# A minibinder against a NO VEIN C-terminal domain

A phenylalanine on a target loop, touched by side chains from several binder strands, was the most distinctive residue of the site. The target was a Protein NO VEIN C-terminal domain-containing protein from Pseudomonadota, and the binder was a 93-residue minibinder. All complexes were modeled, and all binding outcomes were predicted from them rather than measured.

Target sequence: MGFDILSFDANGRERFIEVKTTAFGKETPFFISRGEVKFARQNVAQFHLYRLFDFRRAPRLFDLPGPVDQHCSLEAVTYVCQFS

Starting binder: DNIRISVESSISKSIINKVVKLAYDLIKKGDNITKKDGQTTFNKVQKIMGKDANVILVVIRLKDDEVGEAVVVIIRLKAKDGKSATIILAKFQ

In silico complex, binder last:
């Protein structure tokens, strides 16, 4: 992640926002780390995934509250290699 | 300035135009947007919408391999009568 996020509302409730952008449609697969998935599971009430799509033409948003794996099928693509 | 604007709204155009102008004034600052700038803009939007409206303002600084560098301002509004809006501005580097 190479960005800062500032969030403002009147309710004082903290929002934890993770942003995933694409120049393409909202269904375009995206990468998410194991740490981000765990964080969302631990913070169900406050976590939001912001999917910003069609970004270069006319940016649109869909907001996915709660655990990411509740809304997405996850496939592992990077592995830690350790000798035993 | 390379700014893209997206508005989805059932709220009156007169109100939305005022909010969009505030968002535009904010995003023009680009990488120089401060927390105080965001707070000031939020307060002005809340005043326009009234105390009973729900306002969420989000400022995002992106540095991403797919879309490059951008600043994004998102304003989400829900009026007392249930009408809503999502306003998104993106300023590309």

In the starting model, binder strand 2 paired with the target backbone at D4, L6 and F8. Binder helix 2 covered target F8, while strands 2, 3 and 4 met the loop phenylalanine, F55. Each step mutated the current lead, initially the starting binder. All mutations were in the binder.

## The paired strand and target F8

Step 1 combined S6W and V58K. S6, on strand 1, had hydrogen-bonded to the backbone of target P59, and V58, on strand 2, had packed against target I17 and Y50. The model rated the variant a likely poorer binder than the current lead. W6 traded the hydrogen bond for packing on P59, and K58 formed a salt bridge with target D4, but binder K35 and Q39 lost contact with target F8. The long lysine may have shifted the docking, although the tryptophan could also have contributed.

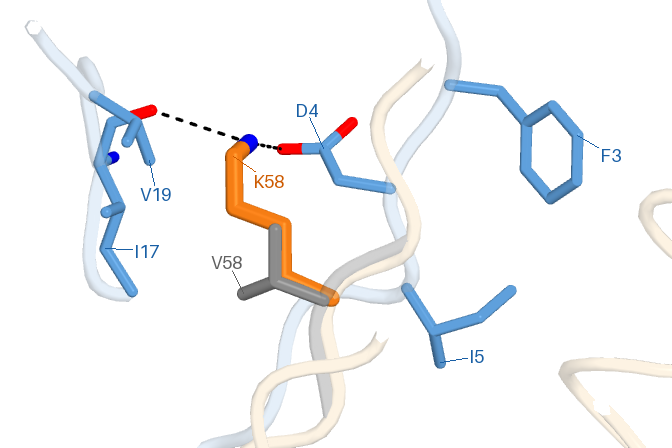
V58K near target D4, I17 and V19, with the old binder laid onto the new pose; the old side chain is gray, the new one orange and target residues blue. Each close-up shows one of several predicted models, with close polar atoms joined by dashes; only those that persist from model to model count as bonds in the text.

Step 2 introduced K35L in helix 2, where the lysine had rested on target F8. Set against the current lead, its predicted binding was indistinguishable, and it was not kept. L35 touched target L6 as well as F8. The hydrocarbon stem of lysine probably already supplied much of what leucine offered.

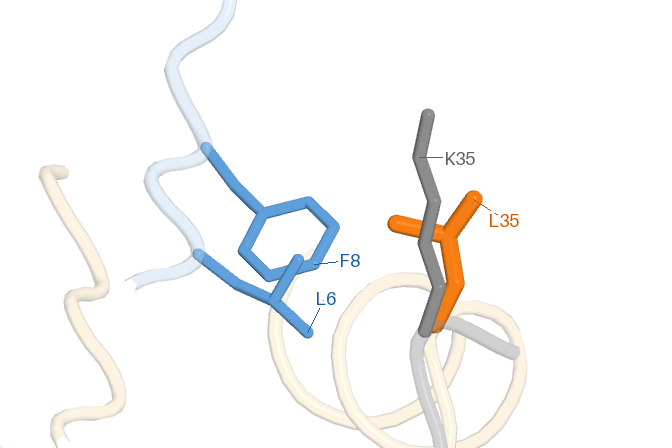
K35L beside target L6 and F8.

Step 3 paired K35F, at the same F8 contact, with R76Y. R76, on strand 3, had packed against target L61 and formed a salt bridge with target D63. Versus the current lead, the variant was predicted to bind worse. F35 still met F8, whereas Y76 had no stable partner. Losing the arginine contacts was the more plausible cause, though neither mutation was tested alone.

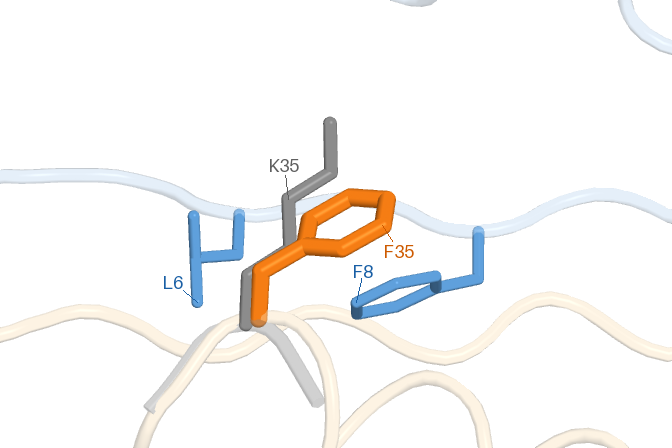
K35F beside target L6 and F8.

## Around target F55 and T21

Step 4 made V72Y on strand 3, replacing a valine that packed against target F55. The result was a likely poorer binder than the current lead, according to the prediction. No reliable pose emerged, so its contacts could not be read. A large ring with a polar tip may have been a poor fit for this nonpolar spot.

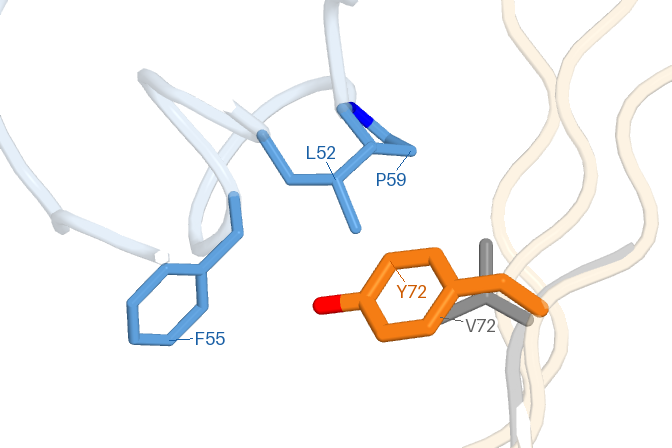
V72Y with target L52, F55 and P59.

Step 5 tested D64E on strand 2, where the aspartate had only grazed target T21. Its modeled binding could not be distinguished from that of the current lead, which was retained. The longer E64 hydrogen-bonded to T21, while the salt bridge from binder R61 to target D4 disappeared. A peripheral hydrogen bond competes with water and may have added little.

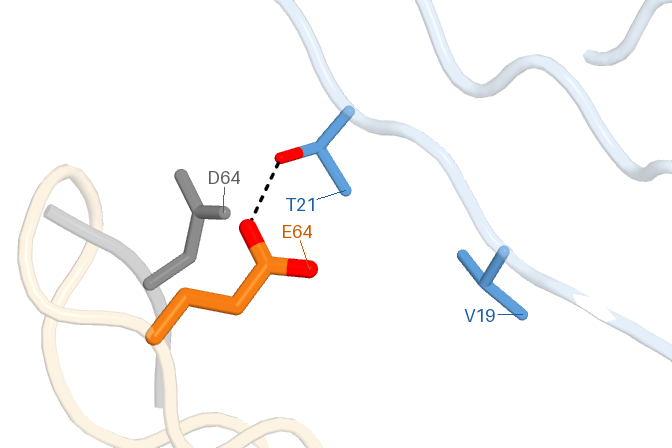
D64E near target V19 and T21.

Step 6 introduced L62Y and K63Y on strand 2. L62 had packed against target F3, T21 and F55, and K63 had lightly brushed target G2 and F3. Versus the current lead, the pair bound worse in the prediction. Y62 kept the leucine's partners and Y63 paired with the backbone of G2, but binder E66 lost a hydrogen bond to target T22 and binder V67 left T21. The added bulk may have displaced this neighboring segment.

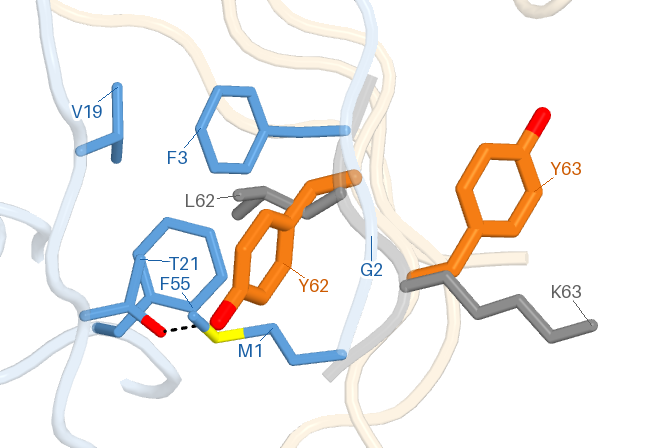
L62Y and K63Y among target M1, G2, F3, V19, T21 and F55.

Step 7 made F92W on strand 4, at another contact with target F55. The predicted binding was on par with the current lead, and the mutation was dropped. W92 kept F55 and reached target R56, suggesting room for a larger ring but little reward for it.

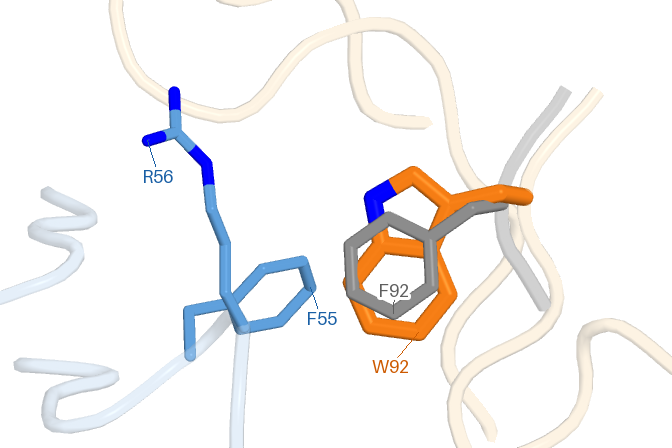
F92W beside target F55 and R56.

## Across the binder sheet

Step 8 combined E8D and V55A. E8, on strand 1, had formed a salt bridge with target R60, and V55, on strand 2, had only skimmed target F8, D9 and A10. Set against the current lead, the variant was indistinguishable in computed binding and was not adopted. The shorter D8 made no lasting contact, and A55 remained marginal. The salt bridge therefore appeared dispensable.

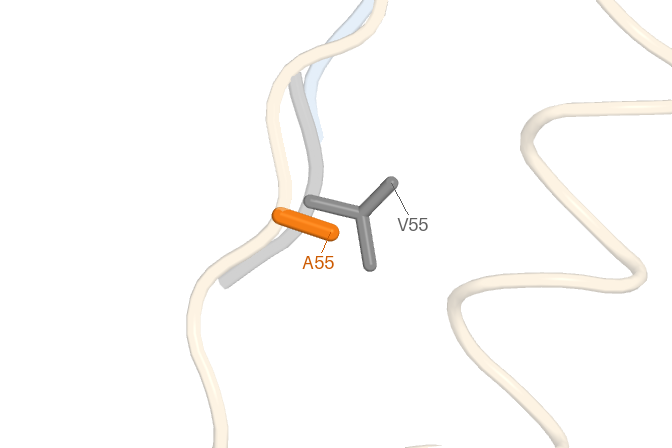
V55A, with no target residue close enough to be drawn.

Step 9 placed I88V and A90D on strand 4. I88 had packed against target P59, R60 and L61, and A90 against target F55. Versus the current lead, the pair was expected to bind equally well, and it was not kept. V88 gave up L61, D90 touched P59 instead of F55, and binder R4 gained hydrogen bonds to the backbone of that target loop. Gains and losses may have balanced.

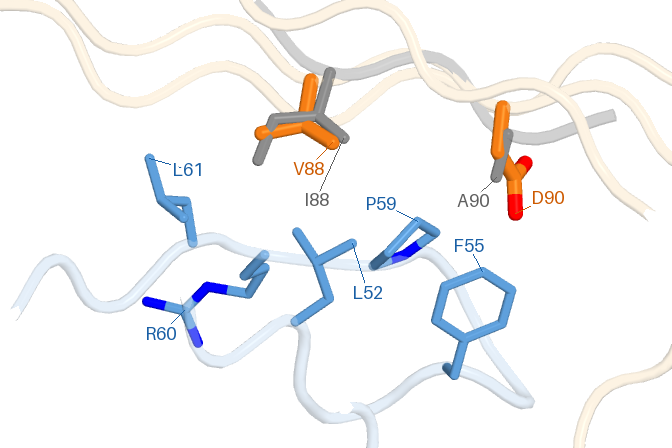
I88V and A90D with target L52, F55, P59, R60 and L61.

Step 10 tested L57F and R61L on strand 2. L57 had packed on target F8 and R61 on target D4, each pairing with its partner's backbone, and R61 had also formed a salt bridge with D4. The model placed the variant on par with the current lead, which stood. The salt bridge was lost, but packing and backbone hydrogen bonds survived at both positions. Strand pairing depends on main-chain atoms, which probably explained the tolerance.

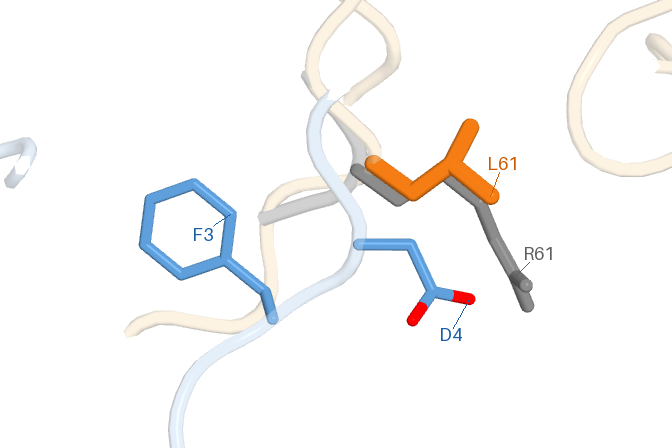
R61L beside target F3 and D4.

Step 11 combined V58I, at the contact with target I17 and Y50, and I88K, at the contact with target P59, R60 and L61. Set against the current lead, its predicted binding was far inferior. The complex could not be modeled with confidence. A lysine near target R60 may have been repelled, or the isoleucine may have crowded the paired strands, and the two effects could not be separated.

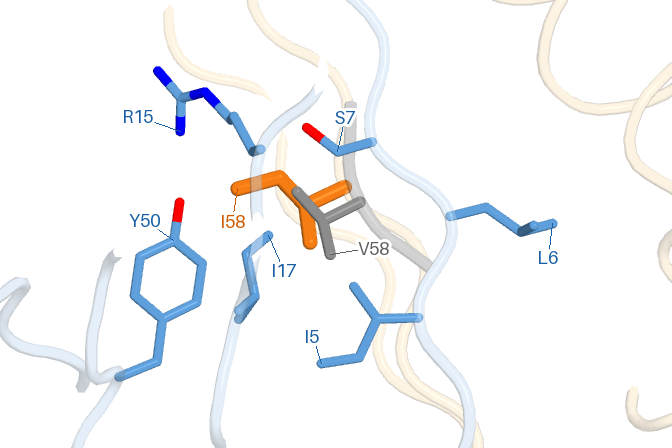
V58I with target I5, L6, S7, R15, I17 and Y50.

Step 12 introduced V67L and F92K. V67, on strand 3, had touched target T21, T22 and F55, and F92 had touched F55. Versus the current lead, the variant bound about equally well in the model and was set aside. L67 additionally reached target A23 and R56, while K92 had no steady partner. Either the ring at 92 mattered little or the leucine compensated for it.

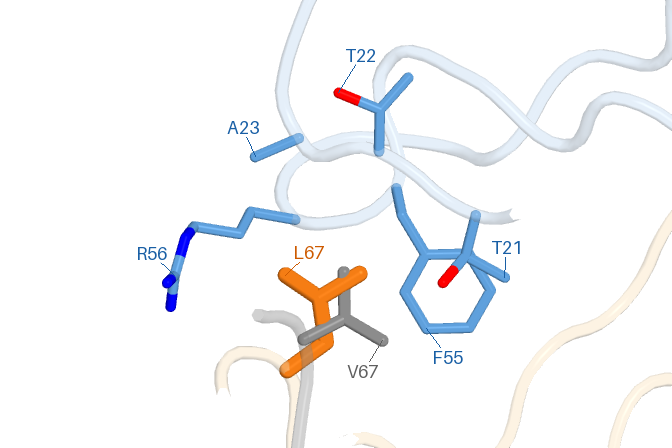
V67L among target T21, T22, A23, F55 and R56.

## The target P59 loop

Step 13 paired G68V with I88V. G68, on strand 3, had made no stable target contact, and I88 had lain against target P59, R60 and L61. The prediction indicated a better binder than the current lead, and both mutations were carried forward. V68 also made no stable contact, and V88 kept only P59. Binder A90 gained P59, and binder K63 formed a salt bridge with target D4, while binder L62 left target F3 and T21.

These contacts did not clearly explain the gain. Valine suits a strand better than glycine and may have steadied the binder sheet. I88V had been neutral alongside A90D, but neither mutation was isolated.

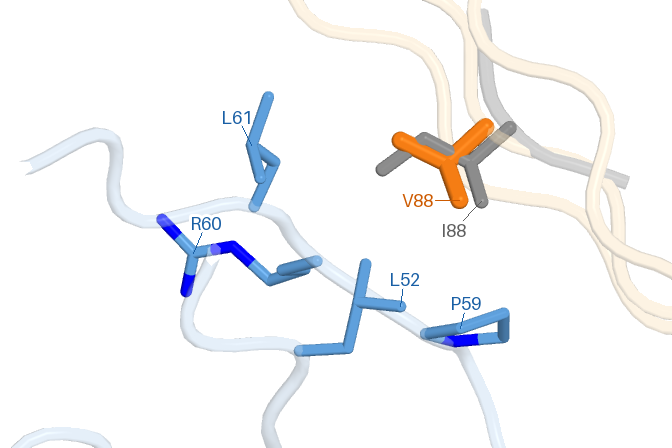
I88V with target L52, P59, R60 and L61.

Step 14 made S6V, replacing the serine that hydrogen-bonded to the backbone of target P59. Set against the current lead, it was indistinguishable in predicted binding and was not retained. V6 packed against target A58, P59 and R60, and binder R4 gained hydrogen bonds to the loop backbone. These contacts apparently offset the lost serine bond.

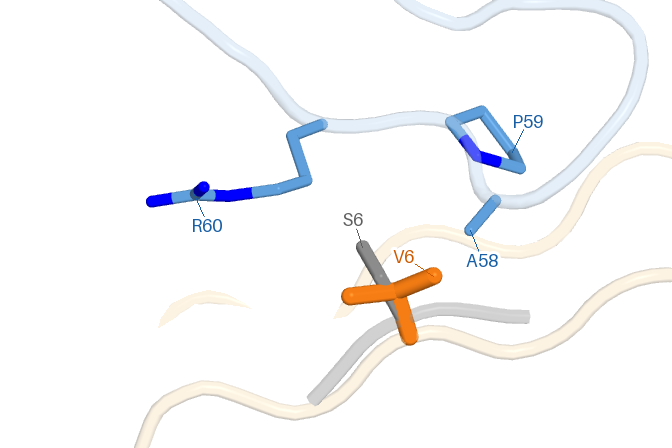
S6V beside target A58, P59 and R60.

## The face around target Y50 and L52

Step 15 combined R61L, at the target D4 contact, with I74D. I74, on strand 3, had packed against target Y50 and L61. Versus the current lead, the pair was predicted to bind worse. Backbone pairing at binder position 61 persisted, but D74 lost Y50 and binder R76 lost target L61. Because R61L had been tolerated in step 10, the likelier cause was a carboxylate on this nonpolar patch.

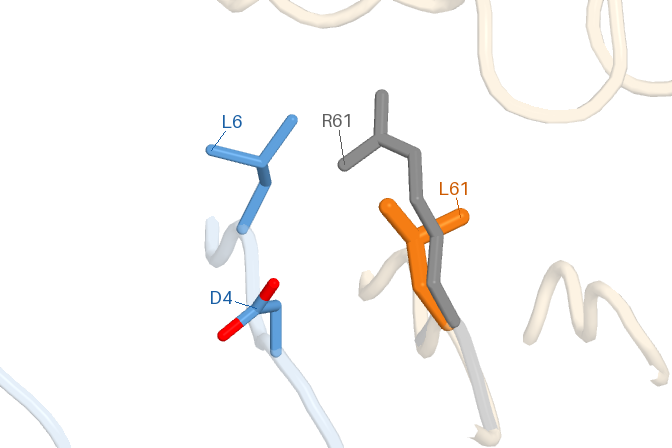
R61L beside target D4 and L6.

Step 16 tested V72E, where the valine now contacted both target L52 and F55. The model indicated a far poorer binder than the current lead. It gave no trustworthy pose. Stripping water from a charge between hydrophobic side chains is costly, and together with V72Y, this suggested a need for a compact nonpolar residue.

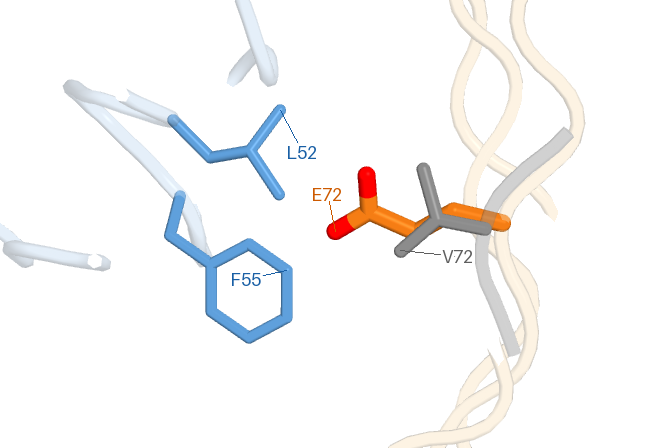
V72E with target L52 and F55.

Step 17 introduced R76K and V88Y. R76 had packed on target L61 and formed a salt bridge with target D63, and V88 had packed on target P59. Set against the current lead, the variant was far inferior in computed binding. Its placement on the target was uncertain. Tyrosine may have been too large at 88, or lysine may have failed to reproduce the reach and hydrogen bonding of arginine.

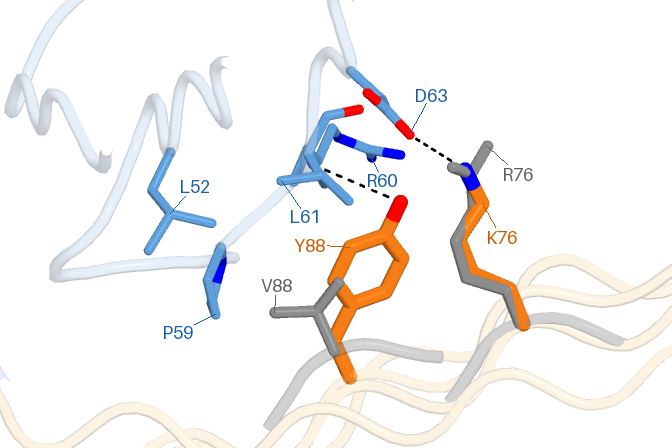
V88Y and R76K with target L52, P59, R60, L61 and D63.

Step 18 made V58D alone, replacing the valine that packed against target I17 and Y50. Versus the current lead, it was predicted to bind better and was carried forward. D58 formed a salt bridge with target R15, hydrogen-bonded to target S7 and Y50, and packed on target I5 and Y50. Binder R76 also hydrogen-bonded to Y50, although it came close to the like-charged R15.

A short carboxylate probably suited these polar groups, which valine could not satisfy. This was consistent with the poorer predictions for variants carrying lysine or isoleucine here, though each of those had a second mutation.

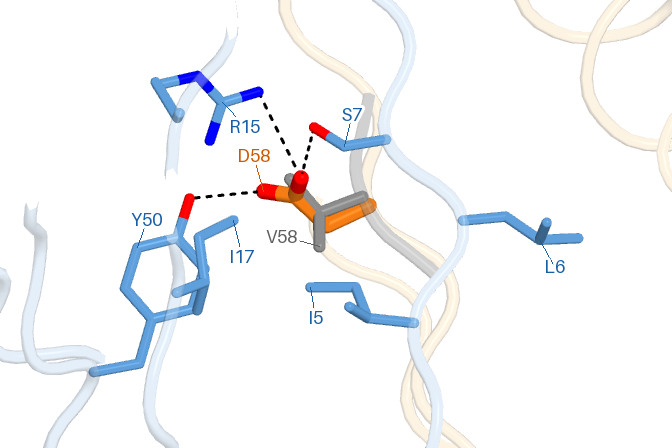
V58D with target I5, L6, S7, R15, I17 and Y50.

## What the target wants from a binder

The best design carried V58D, G68V and I88V. It was predicted to bind far better than the starting binder, and its interface was modeled with confidence.

Final binder: DNIRISVESSISKSIINKVVKLAYDLIKKGDNITKKDGQTTFNKVQKIMGKDANVILDVIRLKDDEVVEAVVVIIRLKAKDGKSATIVLAKFQ

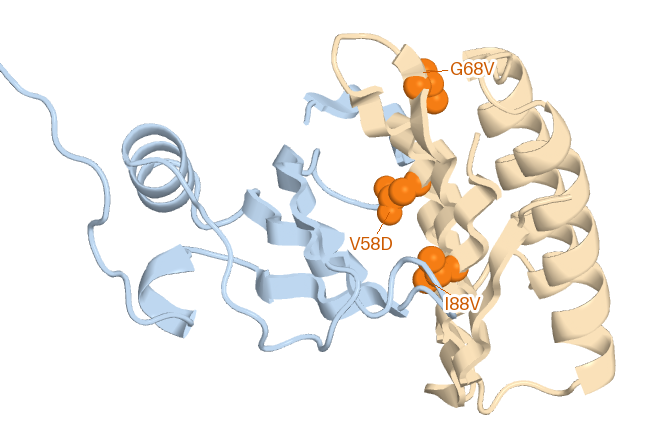
The final complex, with the target pale blue, the binder pale orange and side chains that differ from the start as orange spheres.

The predictions favored a binder whose strand 2 paired, through positions 57, 59, 61 and 63, with the backbone of target F8, L6, D4 and G2, while helix 2 covered F8. They favored aspartate at binder position 58, where target S7, R15 and Y50 offered polar partners. Nearby, they favored nonpolar side chains: valine at 72 against target L52 and F55, and isoleucine at 74 against target Y50 and L61. On evidence from paired mutations only, they also favored arginine at 76 facing target D63, and valines at 68, within the binder sheet, and 88, against target P59.

Binder positions 6, 8, 35, 64 and 92 tolerated some substitutions without predicted gain. The models argued against tyrosine or glutamate at 72 and, less directly, against aspartate at 74, lysine or isoleucine at 58, lysine or tyrosine at 88, and tyrosines at both 62 and 63. Overall, they favored an interface charge where the target supplied complementary partners, and compact hydrophobic residues where it did not.